A binder for this site must reconcile mixed chemistry: on a surface of strands and loops, arginines and glutamates lie among a histidine, a leucine, a proline and exposed backbone groups. The target is the biotin carboxyl carrier protein subunit of acetyl-CoA carboxylase from Solimonas, possibly just one domain of it, and the binder is a nanobody. All structures and effects described here come from a prediction model, not from measurement, and real binding may differ.

Target sequence: MSARHVRAPATGTVWQLAAELDAPLAAGSVVLYVESMKMEIPATMPQAGRVTAWLVRVGDAVEEGQPLAELG

Starting nanobody: QVQLQESGGGSVQPGGSLTLSCAASGYTDDDYIVGWFRQAPGKENEGVAAIFVKFGITTYADSVKGRFTISRDNAKDTVYLRMNSLKPEDTAIYYCASDEDADALSLEYEYWGQGTQVTVSS

A model of the two together, with the target as the first chain:
């Protein structure tokens, strides 16, 4: 039922992290931004929770659907 | 029906190498995670390494970083654990497991193989 990962909304490059580890976040909160075709596309929380681990860092190439962070 | 089959276990001397294989069948696509876990005598099961098959993203337990490498083949139906510089404390039954969305090293994977024994002793 609850998603265990935030996943990339598009293929691109991780541009900016926007959340702190273990900070409580509401559903829809921005976790990080992916730059795709010169656009900054937010990756958002699928439900209320917190980010427990990063799987990527700024500058990493990512594919649409790729897990970016583990959630708690 | 998802099925996992481990192979490649055996006995080696300290400092030796082994490669374990996990053949997966029953998935309709490659968007799943495979993890290797181990249970040493008298110890709890623990995560060793994991790979998101579609994306090639890997995670390792601190105790094996730099010594173990998890990888996949081009068909993405077999995952490997290359174990180098083996130590007696690596002795355990090794299990592969798979899931569509598990945390990489957590024990909450849906499907589990039967296990393969790795023994490291002089």
């Amino acid at each position: 039922m609850s998603a265990r990962h935030v996943r990339a909304p598009a293929t691109g490059t991780v541009w900016q992290l926007a959340a702190e580890l273990d900070a409580p976040l509401a559903a829809g909160s921005v976790v990080l931004y992916v730059e795709s075709m010169k656009m900054e596309i937010p990756a958002t929380m699928p439900q209320a929770g917190r980010v427990t681990a990063w799987l990527v860092r700024v500058g990493d190439a990512v594919e649409e659907g790729q897990p970016l962070a583990e959630l708690g | 029906q998802v099925q996992l089959q481990e192979s490649g276990g055996g006995s080696v001397q300290p400092g030796g190498s082994l490669t374990l294989s996990c053949a997966a069948s029953g998935y309709t696509d490659d968007d799943y995670i495979v993890g290797w876990f181990r249970q040493a005598p008298g110890k709890e099961n623990e995560g060793v390494a994991a790979i998101f098959v579609k994306f090639g993203i890997t995670t390792y337990a601190d105790s094996v970083k730099g010594r173990f490498t998890i990888s996949r083949d081009n068909a993405k139906d077999t995952v490997y654990l290359r174990m180098n510089s083996l130590k007696p404390e690596d002795t355990a039954i090794y299990y592969c497991a798979s899931d569509e969305d598990a945390d990489a090293l957590s024990l909450e994977y849906e499907y589990w193989g039967q296990g393969t024994q790795v023994t490291v002793s002089s």

Numbering runs sequentially along each chain and follows no antibody scheme. Initially, the nanobody's CDR1 loop reaches target Arg7, CDR2 covers target His5, Leu55 and the stretch from Glu63 to Pro67, and CDR3 meets target Arg4, His5, Arg7 and Glu70. Every edit is to the nanobody, and each mutant is made from and compared with the incumbent, the best design so far.

## Mutant 1

Glu100 to Arg, in CDR3, is predicted to be tolerated, with essentially no change in rank. Both side chains only graze target Arg7, which probably explains why reversing the charge matters so little. The starting design remains the incumbent.

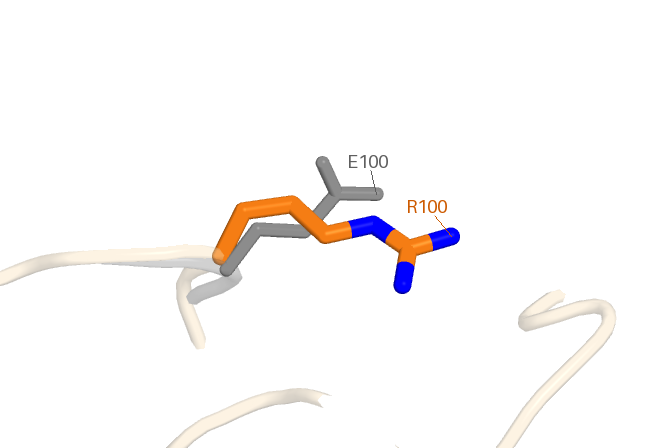
Glu100 to Arg, with the old side chain gray and the new one orange; target residues, blue in the close-ups, are too distant to be drawn here. Throughout, dashed lines are the polar contacts of just the one model drawn; a bond that most other predictions lack is treated as absent in the text.

## Mutant 2

With Phe52 to Gly, in CDR2, computed binding goes down sharply. The phenyl ring rests against target His5, Leu55 and Pro67, whereas the mutant cannot be placed reliably on the target. Glycine presumably leaves this largely nonpolar patch uncovered and loosens the loop. The edit is discarded.

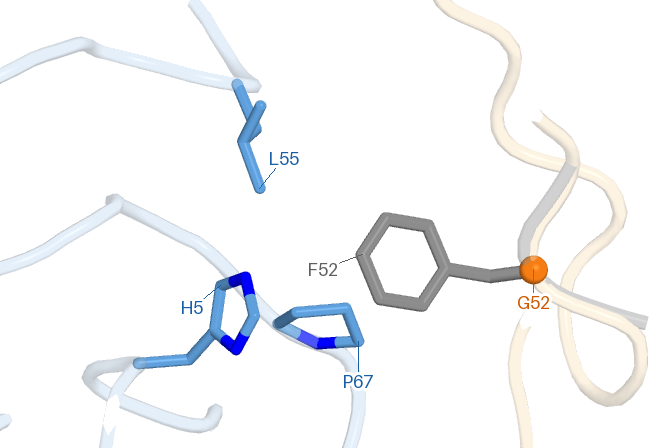
Phe52 to Gly, overlaid on the incumbent's pose, with target His5, Leu55 and Pro67.

## Mutant 3

Asp31 to Asn, in CDR1, gives a poorer predicted binder. The aspartate forms a salt bridge with target Arg7, and the mutant's docking is uncertain. Asparagine preserves the shape but removes the charge, suggesting that this attraction helps hold the starting design in place. Asp31 stays.

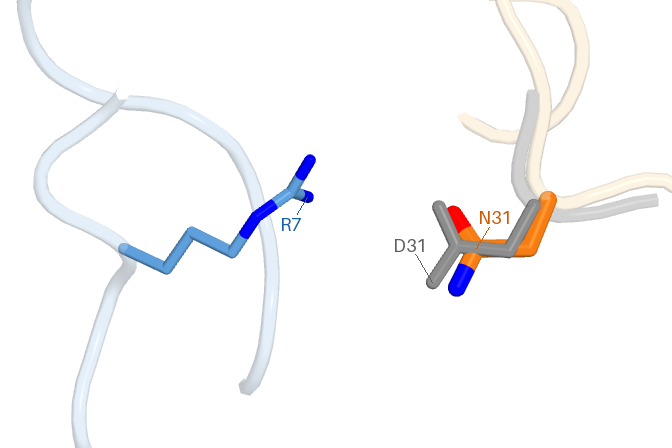
Asp31 to Asn, with target Arg7.

## Mutant 4

Asp103 to Tyr, in CDR3, is predicted to be advantageous. The aspartate makes a salt bridge with target Arg4 but also presses its negative charge against target Glu70. Tyrosine lies against target Arg4, Glu70 and Leu71 and hydrogen-bonds to the Leu71 backbone. Relief from repulsion, together with the new contacts, plausibly outweighs the lost bridge. This mutant becomes the incumbent.

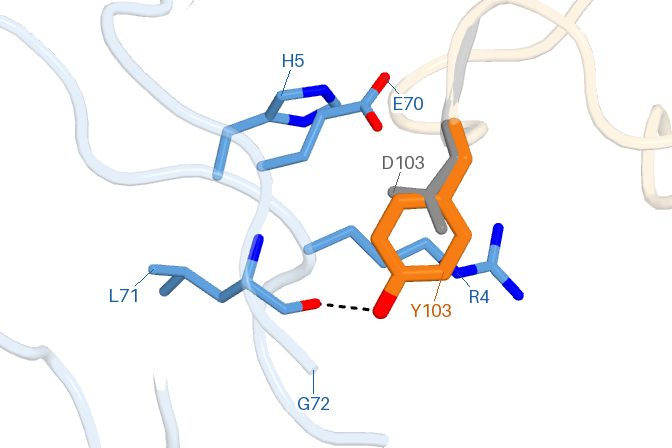
Asp103 to Tyr, with target Arg4, His5, Glu70, Leu71 and Gly72.

## Mutant 5

For Phe52 to Tyr, the predicted effect is negative. The ring still touches target His5, Leu55 and Pro67 and even adds a hydrogen bond to His5, so the contacts do not explain the decline. A hydroxyl may be costly to bury here. Phe52 is retained.

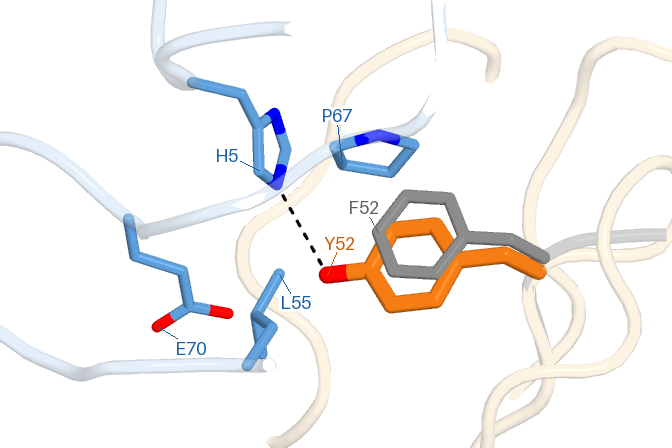
Phe52 to Tyr, with target His5, Leu55, Pro67 and Glu70.

## Mutant 6

Phe52 to Ser, Ile57 to Leu and Asp101 to Phe together rank far lower. In the incumbent, Phe52 covers its nonpolar patch, Ile57 in CDR2 touches target Gln66, and Asp101 in CDR3 hydrogen-bonds to target His5 and the Arg4 backbone while pairing with Arg7. No dependable pose emerges for the mutant. Losing either the ring or the carboxylate could be responsible, but the edits cannot be separated, and none is kept.

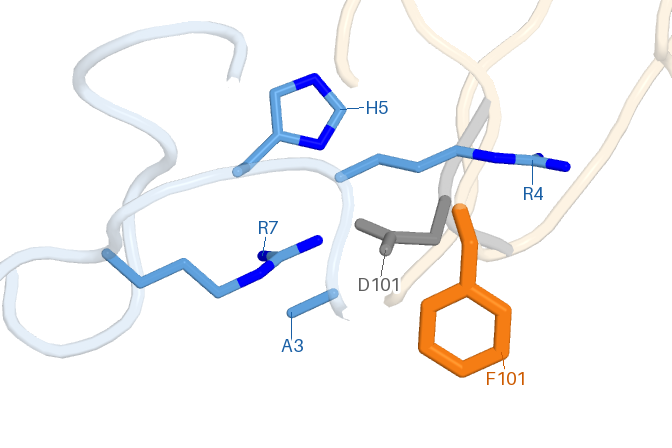
Asp101 to Phe, overlaid on the incumbent's pose, with target Ala3, Arg4, His5 and Arg7.

## Mutant 7

Phe55 to Tyr, in CDR2, leaves computed binding about level. Either ring lies across target Glu63, Gly65, Gln66 and Pro67, and tyrosine adds a hydrogen bond to the Gly65 backbone. Possibly offsetting this, the nanobody's Asp31 loses its bridge to target Arg7, and its Asp101 loses the bond to the target Arg4 backbone. The incumbent stands.

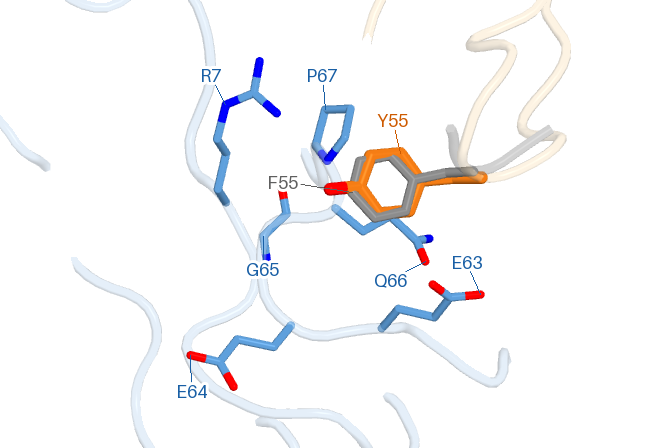
Phe55 to Tyr, with target Arg7 and Glu63 through Pro67.

## Mutant 8

The combination of Asp31 to Ser, Phe52 to Pro and Ala102 to Gly is predicted to be severely damaging. It removes the charge facing target Arg7, the ring on target His5, Leu55 and Pro67, and a CDR3 methyl that only brushes target Arg4 and His5. The complex is no longer modelled with confidence. This fits the earlier results at positions 31 and 52 without singling out either, and the edits are dropped.

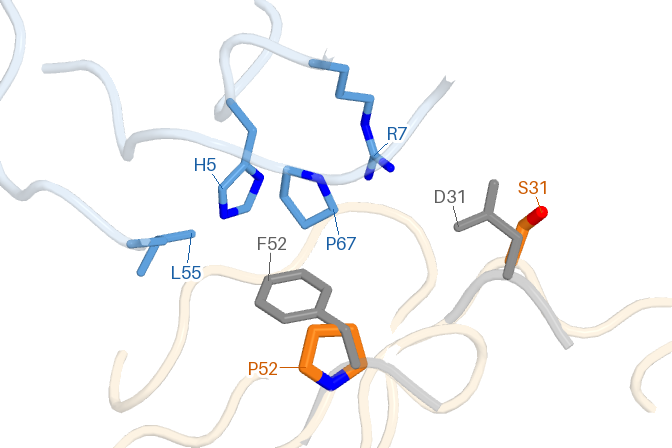
Phe52 to Pro and Asp31 to Ser, overlaid on the incumbent's pose, with target His5, Arg7, Leu55 and Pro67.

## Mutant 9

With Phe55 to Tyr, Ile57 to Val and Glu100 to Arg, computed binding goes up. Tyr55 again bonds to the target Gly65 backbone, Val57 preserves the contact with target Gln66, and Arg100 has no lasting partner. The nanobody's Asp101 trades its hydrogen bonds to target His5 and the Arg4 backbone for a salt bridge with Arg4 and a bond to it from its own backbone. Its Asp31 loses the bridge to target Arg7, which thus appears dispensable in this setting.

Tyr55 and Arg100 are each neutral alone in earlier designs, and Val57 is not tested alone, so no one edit earns the credit. All three pass into the new incumbent.

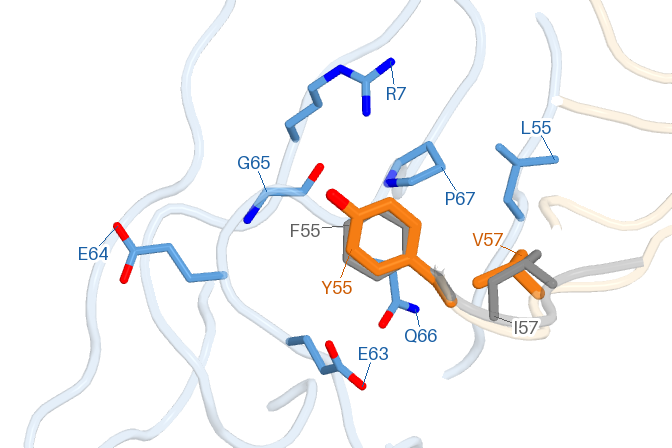
Phe55 to Tyr and Ile57 to Val, with target Arg7, Leu55 and Glu63 through Pro67.

## Mutant 10

Tyr103 to Trp ranks lower. Tryptophan keeps the hydrogen bond to the target Leu71 backbone and still touches target Arg4 and Glu70, but no longer sits snugly against Leu71. The nanobody's Asp101 gives up its bridge to target Arg4 while engaging His5 and Arg7. The larger ring may fit less well, and Tyr103 stays.

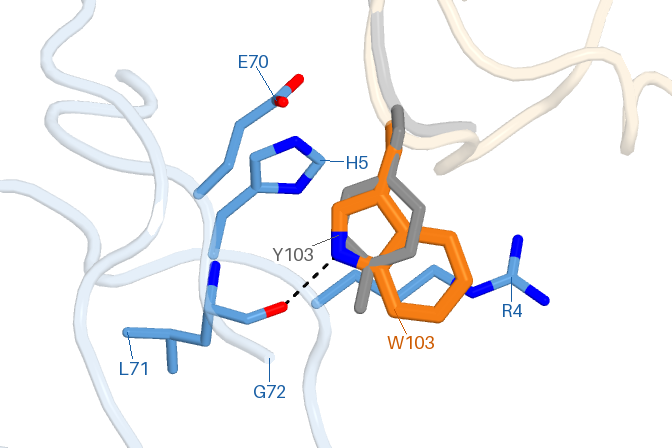
Tyr103 to Trp, with target Arg4, His5, Glu70, Leu71 and Gly72.

## Mutant 11

Leu105 to Phe, in CDR3, has no appreciable predicted effect. Neither residue contacts the target consistently. Elsewhere, the nanobody's Thr59 settles against target Leu55, and its Asp101 gains a hydrogen bond to target His5 and a salt bridge with Arg7, yet these additions do not lift the rank. The edit is not adopted.

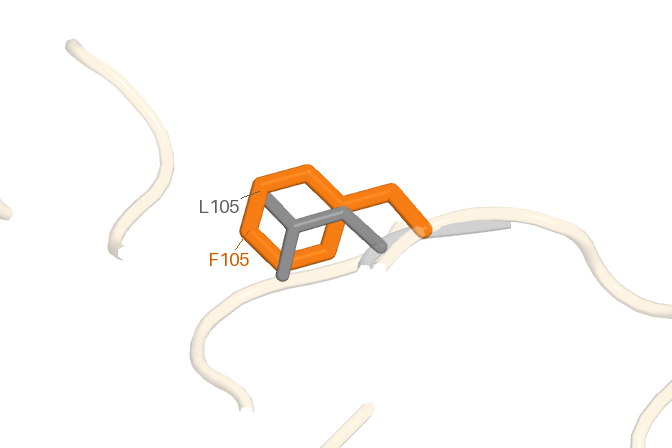
Leu105 to Phe, with no target residue near enough to be drawn.

## Mutant 12

Tyr103 to Phe makes a poorer predicted binder. The ring remains against target Arg4, Glu70 and Leu71, but the hydrogen bond to the Leu71 backbone disappears with the hydroxyl. A ring at this polar spot seems to benefit from carrying a donor, although the tryptophan mutant shows that a donor is not enough. The incumbent is unchanged.

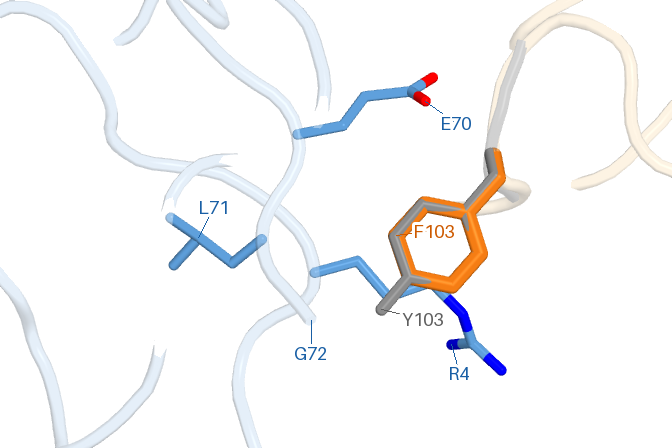
Tyr103 to Phe, with target Arg4, Glu70, Leu71 and Gly72.

## Mutant 13

The predicted effect of Tyr55 to Glu is strongly negative. Glutamate gains a salt bridge with target Arg7 and still touches Gln66 and Pro67, but loses the contacts with Glu63 and Gly65, including the backbone hydrogen bond. The nanobody's Asp101 also exchanges its bridge to target Arg4 for a bond to His5. Broad coverage by a flat ring appears more valuable here than an ion pair, and Tyr55 is retained.

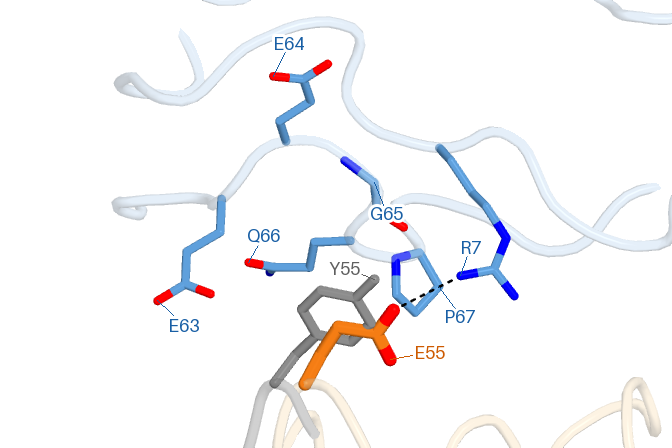
Tyr55 to Glu, with target Arg7 and Glu63 through Pro67.

## Mutant 14

Computed binding falls steeply with Tyr55 to Phe, Thr59 to Arg and Tyr103 to Phe. Removing the hydroxyls eliminates the hydrogen bonds to the backbones of target Gly65 and Leu71, and the nanobody shifts, leaving Phe103 only skimming the target. Position 59 in CDR2, previously just grazing target Leu55, now forms a salt bridge with target Glu70.

The nanobody's Asp31 and Asp99 pair with target Arg7 and Arg4, respectively, while its Phe52 leaves target Leu55 and its Asp101 loses the bridge to Arg4. The new ion pairs apparently fail to compensate. Only Phe103 is shown to be unfavorable alone, and it need not explain the whole decline. No edit is kept.

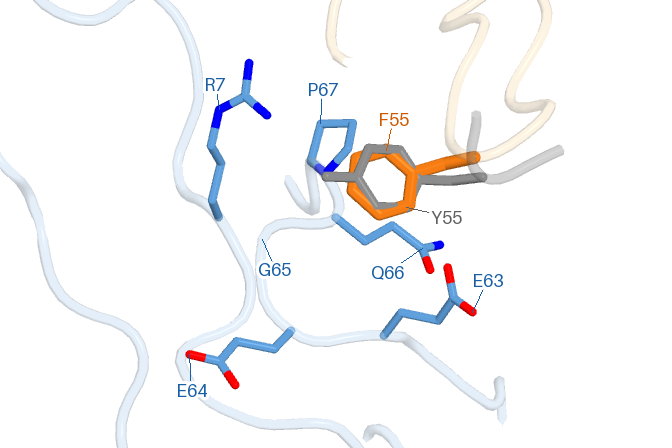
Tyr55 to Phe, with target Arg7 and Glu63 through Pro67.

## Mutant 15

Phe52 to Lys, Tyr55 to His and Ala104 to Ser jointly give a much poorer predicted binder. The incumbent's CDR2 rings flank target Pro67, and the backbone of Ala104 in CDR3 hydrogen-bonds to target Glu70. The mutant has no credible docked arrangement. A charged lysine on the nonpolar patch is a plausible cause, though not an isolated one. The incumbent stands.

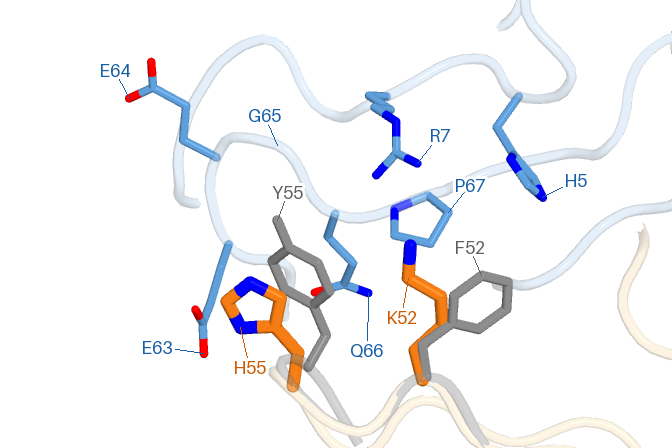
Tyr55 to His and Phe52 to Lys, overlaid on the incumbent's pose, with target His5, Arg7 and Glu63 through Pro67.

## Mutant 16

For Tyr103 to Asn, the predicted effect is positive. Asparagine gives up the ring's packing against target Arg4 and Leu71 but keeps the Glu70 contact and the hydrogen bond to the Leu71 backbone. The nanobody's Asp101 exchanges its salt bridge and backbone bond with target Arg4 for hydrogen bonds to His5 and the Arg4 backbone, and its Phe52 slips off target Leu55.

The amide offers a donor without aspartate's charge or a ring's bulk, which may let CDR3 seat more comfortably. This mutant takes over as the incumbent.

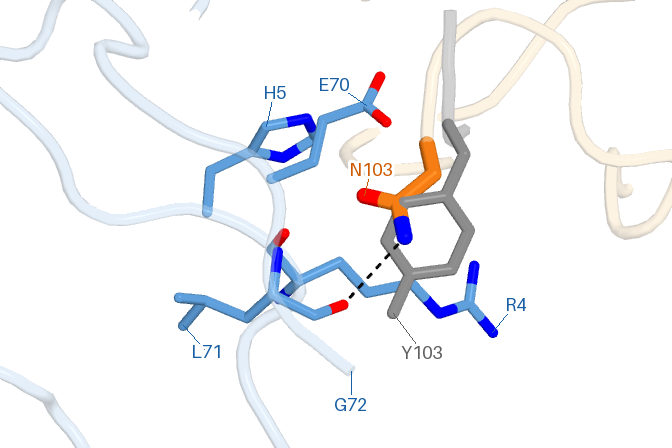
Tyr103 to Asn, with target Arg4, His5, Glu70, Leu71 and Gly72.

## Mutant 17

Leu107 to Gly, in CDR3, ranks alongside the incumbent. The position has no persistent contact with the target before or after, so its side chain probably contributes little to the interface. The edit is not carried forward.

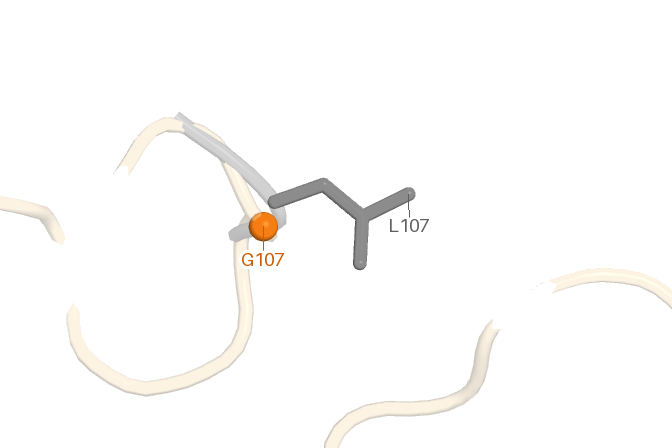
Leu107 to Gly, with no target residue within drawing range.

## Mutant 18

Together, Asp31 to Thr, Tyr55 to Leu and Asp101 to Gln are predicted to be highly damaging. Asp31 now only brushes target Arg7, but Tyr55 covers target Glu63 and Gly65 through Pro67, and Asp101 engages target Arg4, His5 and Arg7. The mutant's placement is unreliable. Loss of the ring or of the charge at 101 seems the likeliest reason, though their shares are unknown. All three edits are discarded.

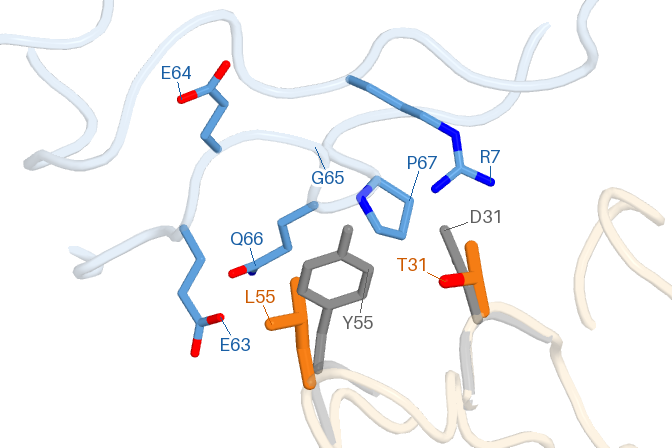
Tyr55 to Leu and Asp31 to Thr, overlaid on the incumbent's pose, with target Arg7 and Glu63 through Pro67.

## Mutant 19

Asn103 to Pro, Leu105 to Phe and Leu107 to Gly are predicted to be tolerated as a set, leaving the rank about the same. Proline rests against target Arg4, giving up the Glu70 contact and the bond to the Leu71 backbone, while positions 105 and 107 still have no regular partner. That hydrogen bond therefore seems dispensable here, and a compact, uncharged residue may be what matters. The incumbent is retained.

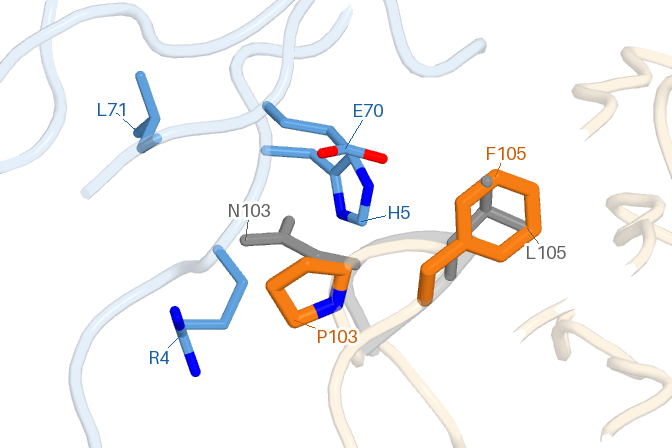
Asn103 to Pro and Leu105 to Phe, with target Arg4, His5, Glu70 and Leu71.

## What the predictions favor

The best design overall is mutant 16, which carries Phe55 to Tyr, Ile57 to Val, Glu100 to Arg and Asp103 to Asn. It is a far better predicted binder than the starting nanobody, although its interface is modelled with only moderate confidence.

Final nanobody: QVQLQESGGGSVQPGGSLTLSCAASGYTDDDYIVGWFRQAPGKENEGVAAIFVKYGVTTYADSVKGRFTISRDNAKDTVYLRMNSLKPEDTAIYYCASDRDANALSLEYEYWGQGTQVTVSS

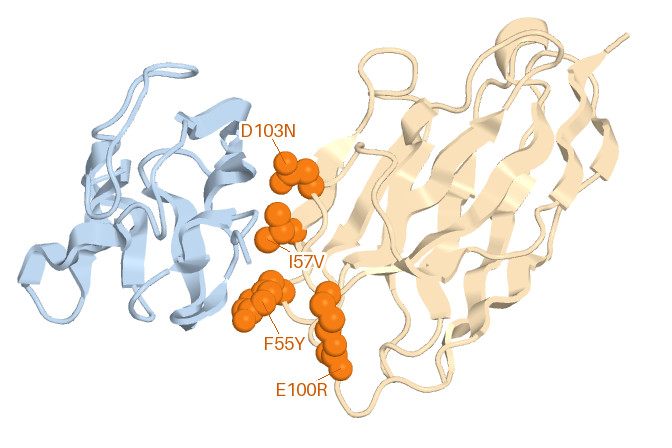
The whole final complex, with the target pale blue, the nanobody pale orange and side chains that differ from the start as orange spheres.

In CDR2, the predictions favor phenylalanine at 52 against target His5 and Pro67, and tyrosine or phenylalanine at 55 across target Glu63 and Gly65 through Pro67. Valine at 57 suffices beside target Gln66.

In CDR3, they favor keeping Asp101 against target Arg4, His5 and Arg7, although it is only ever replaced alongside other edits. The Ala104 backbone bonds to target Glu70, and Glu108 pairs with target Arg4, but neither is tested alone. Position 103 does best with a small, uncharged residue such as asparagine. Positions 100, 105 and 107 accept the substitutions tried, and the salt bridge from Asp31 appears to matter early but is absent from the final design.

The predictions argue against removing or hydroxylating the ring at 52, trading the ring at 55 for an acid, and placing aspartate, tryptophan or phenylalanine at 103 beside target Glu70. Above all, they favor keeping the CDR2 rings seated and the acid at 101 engaged over simply adding salt bridges.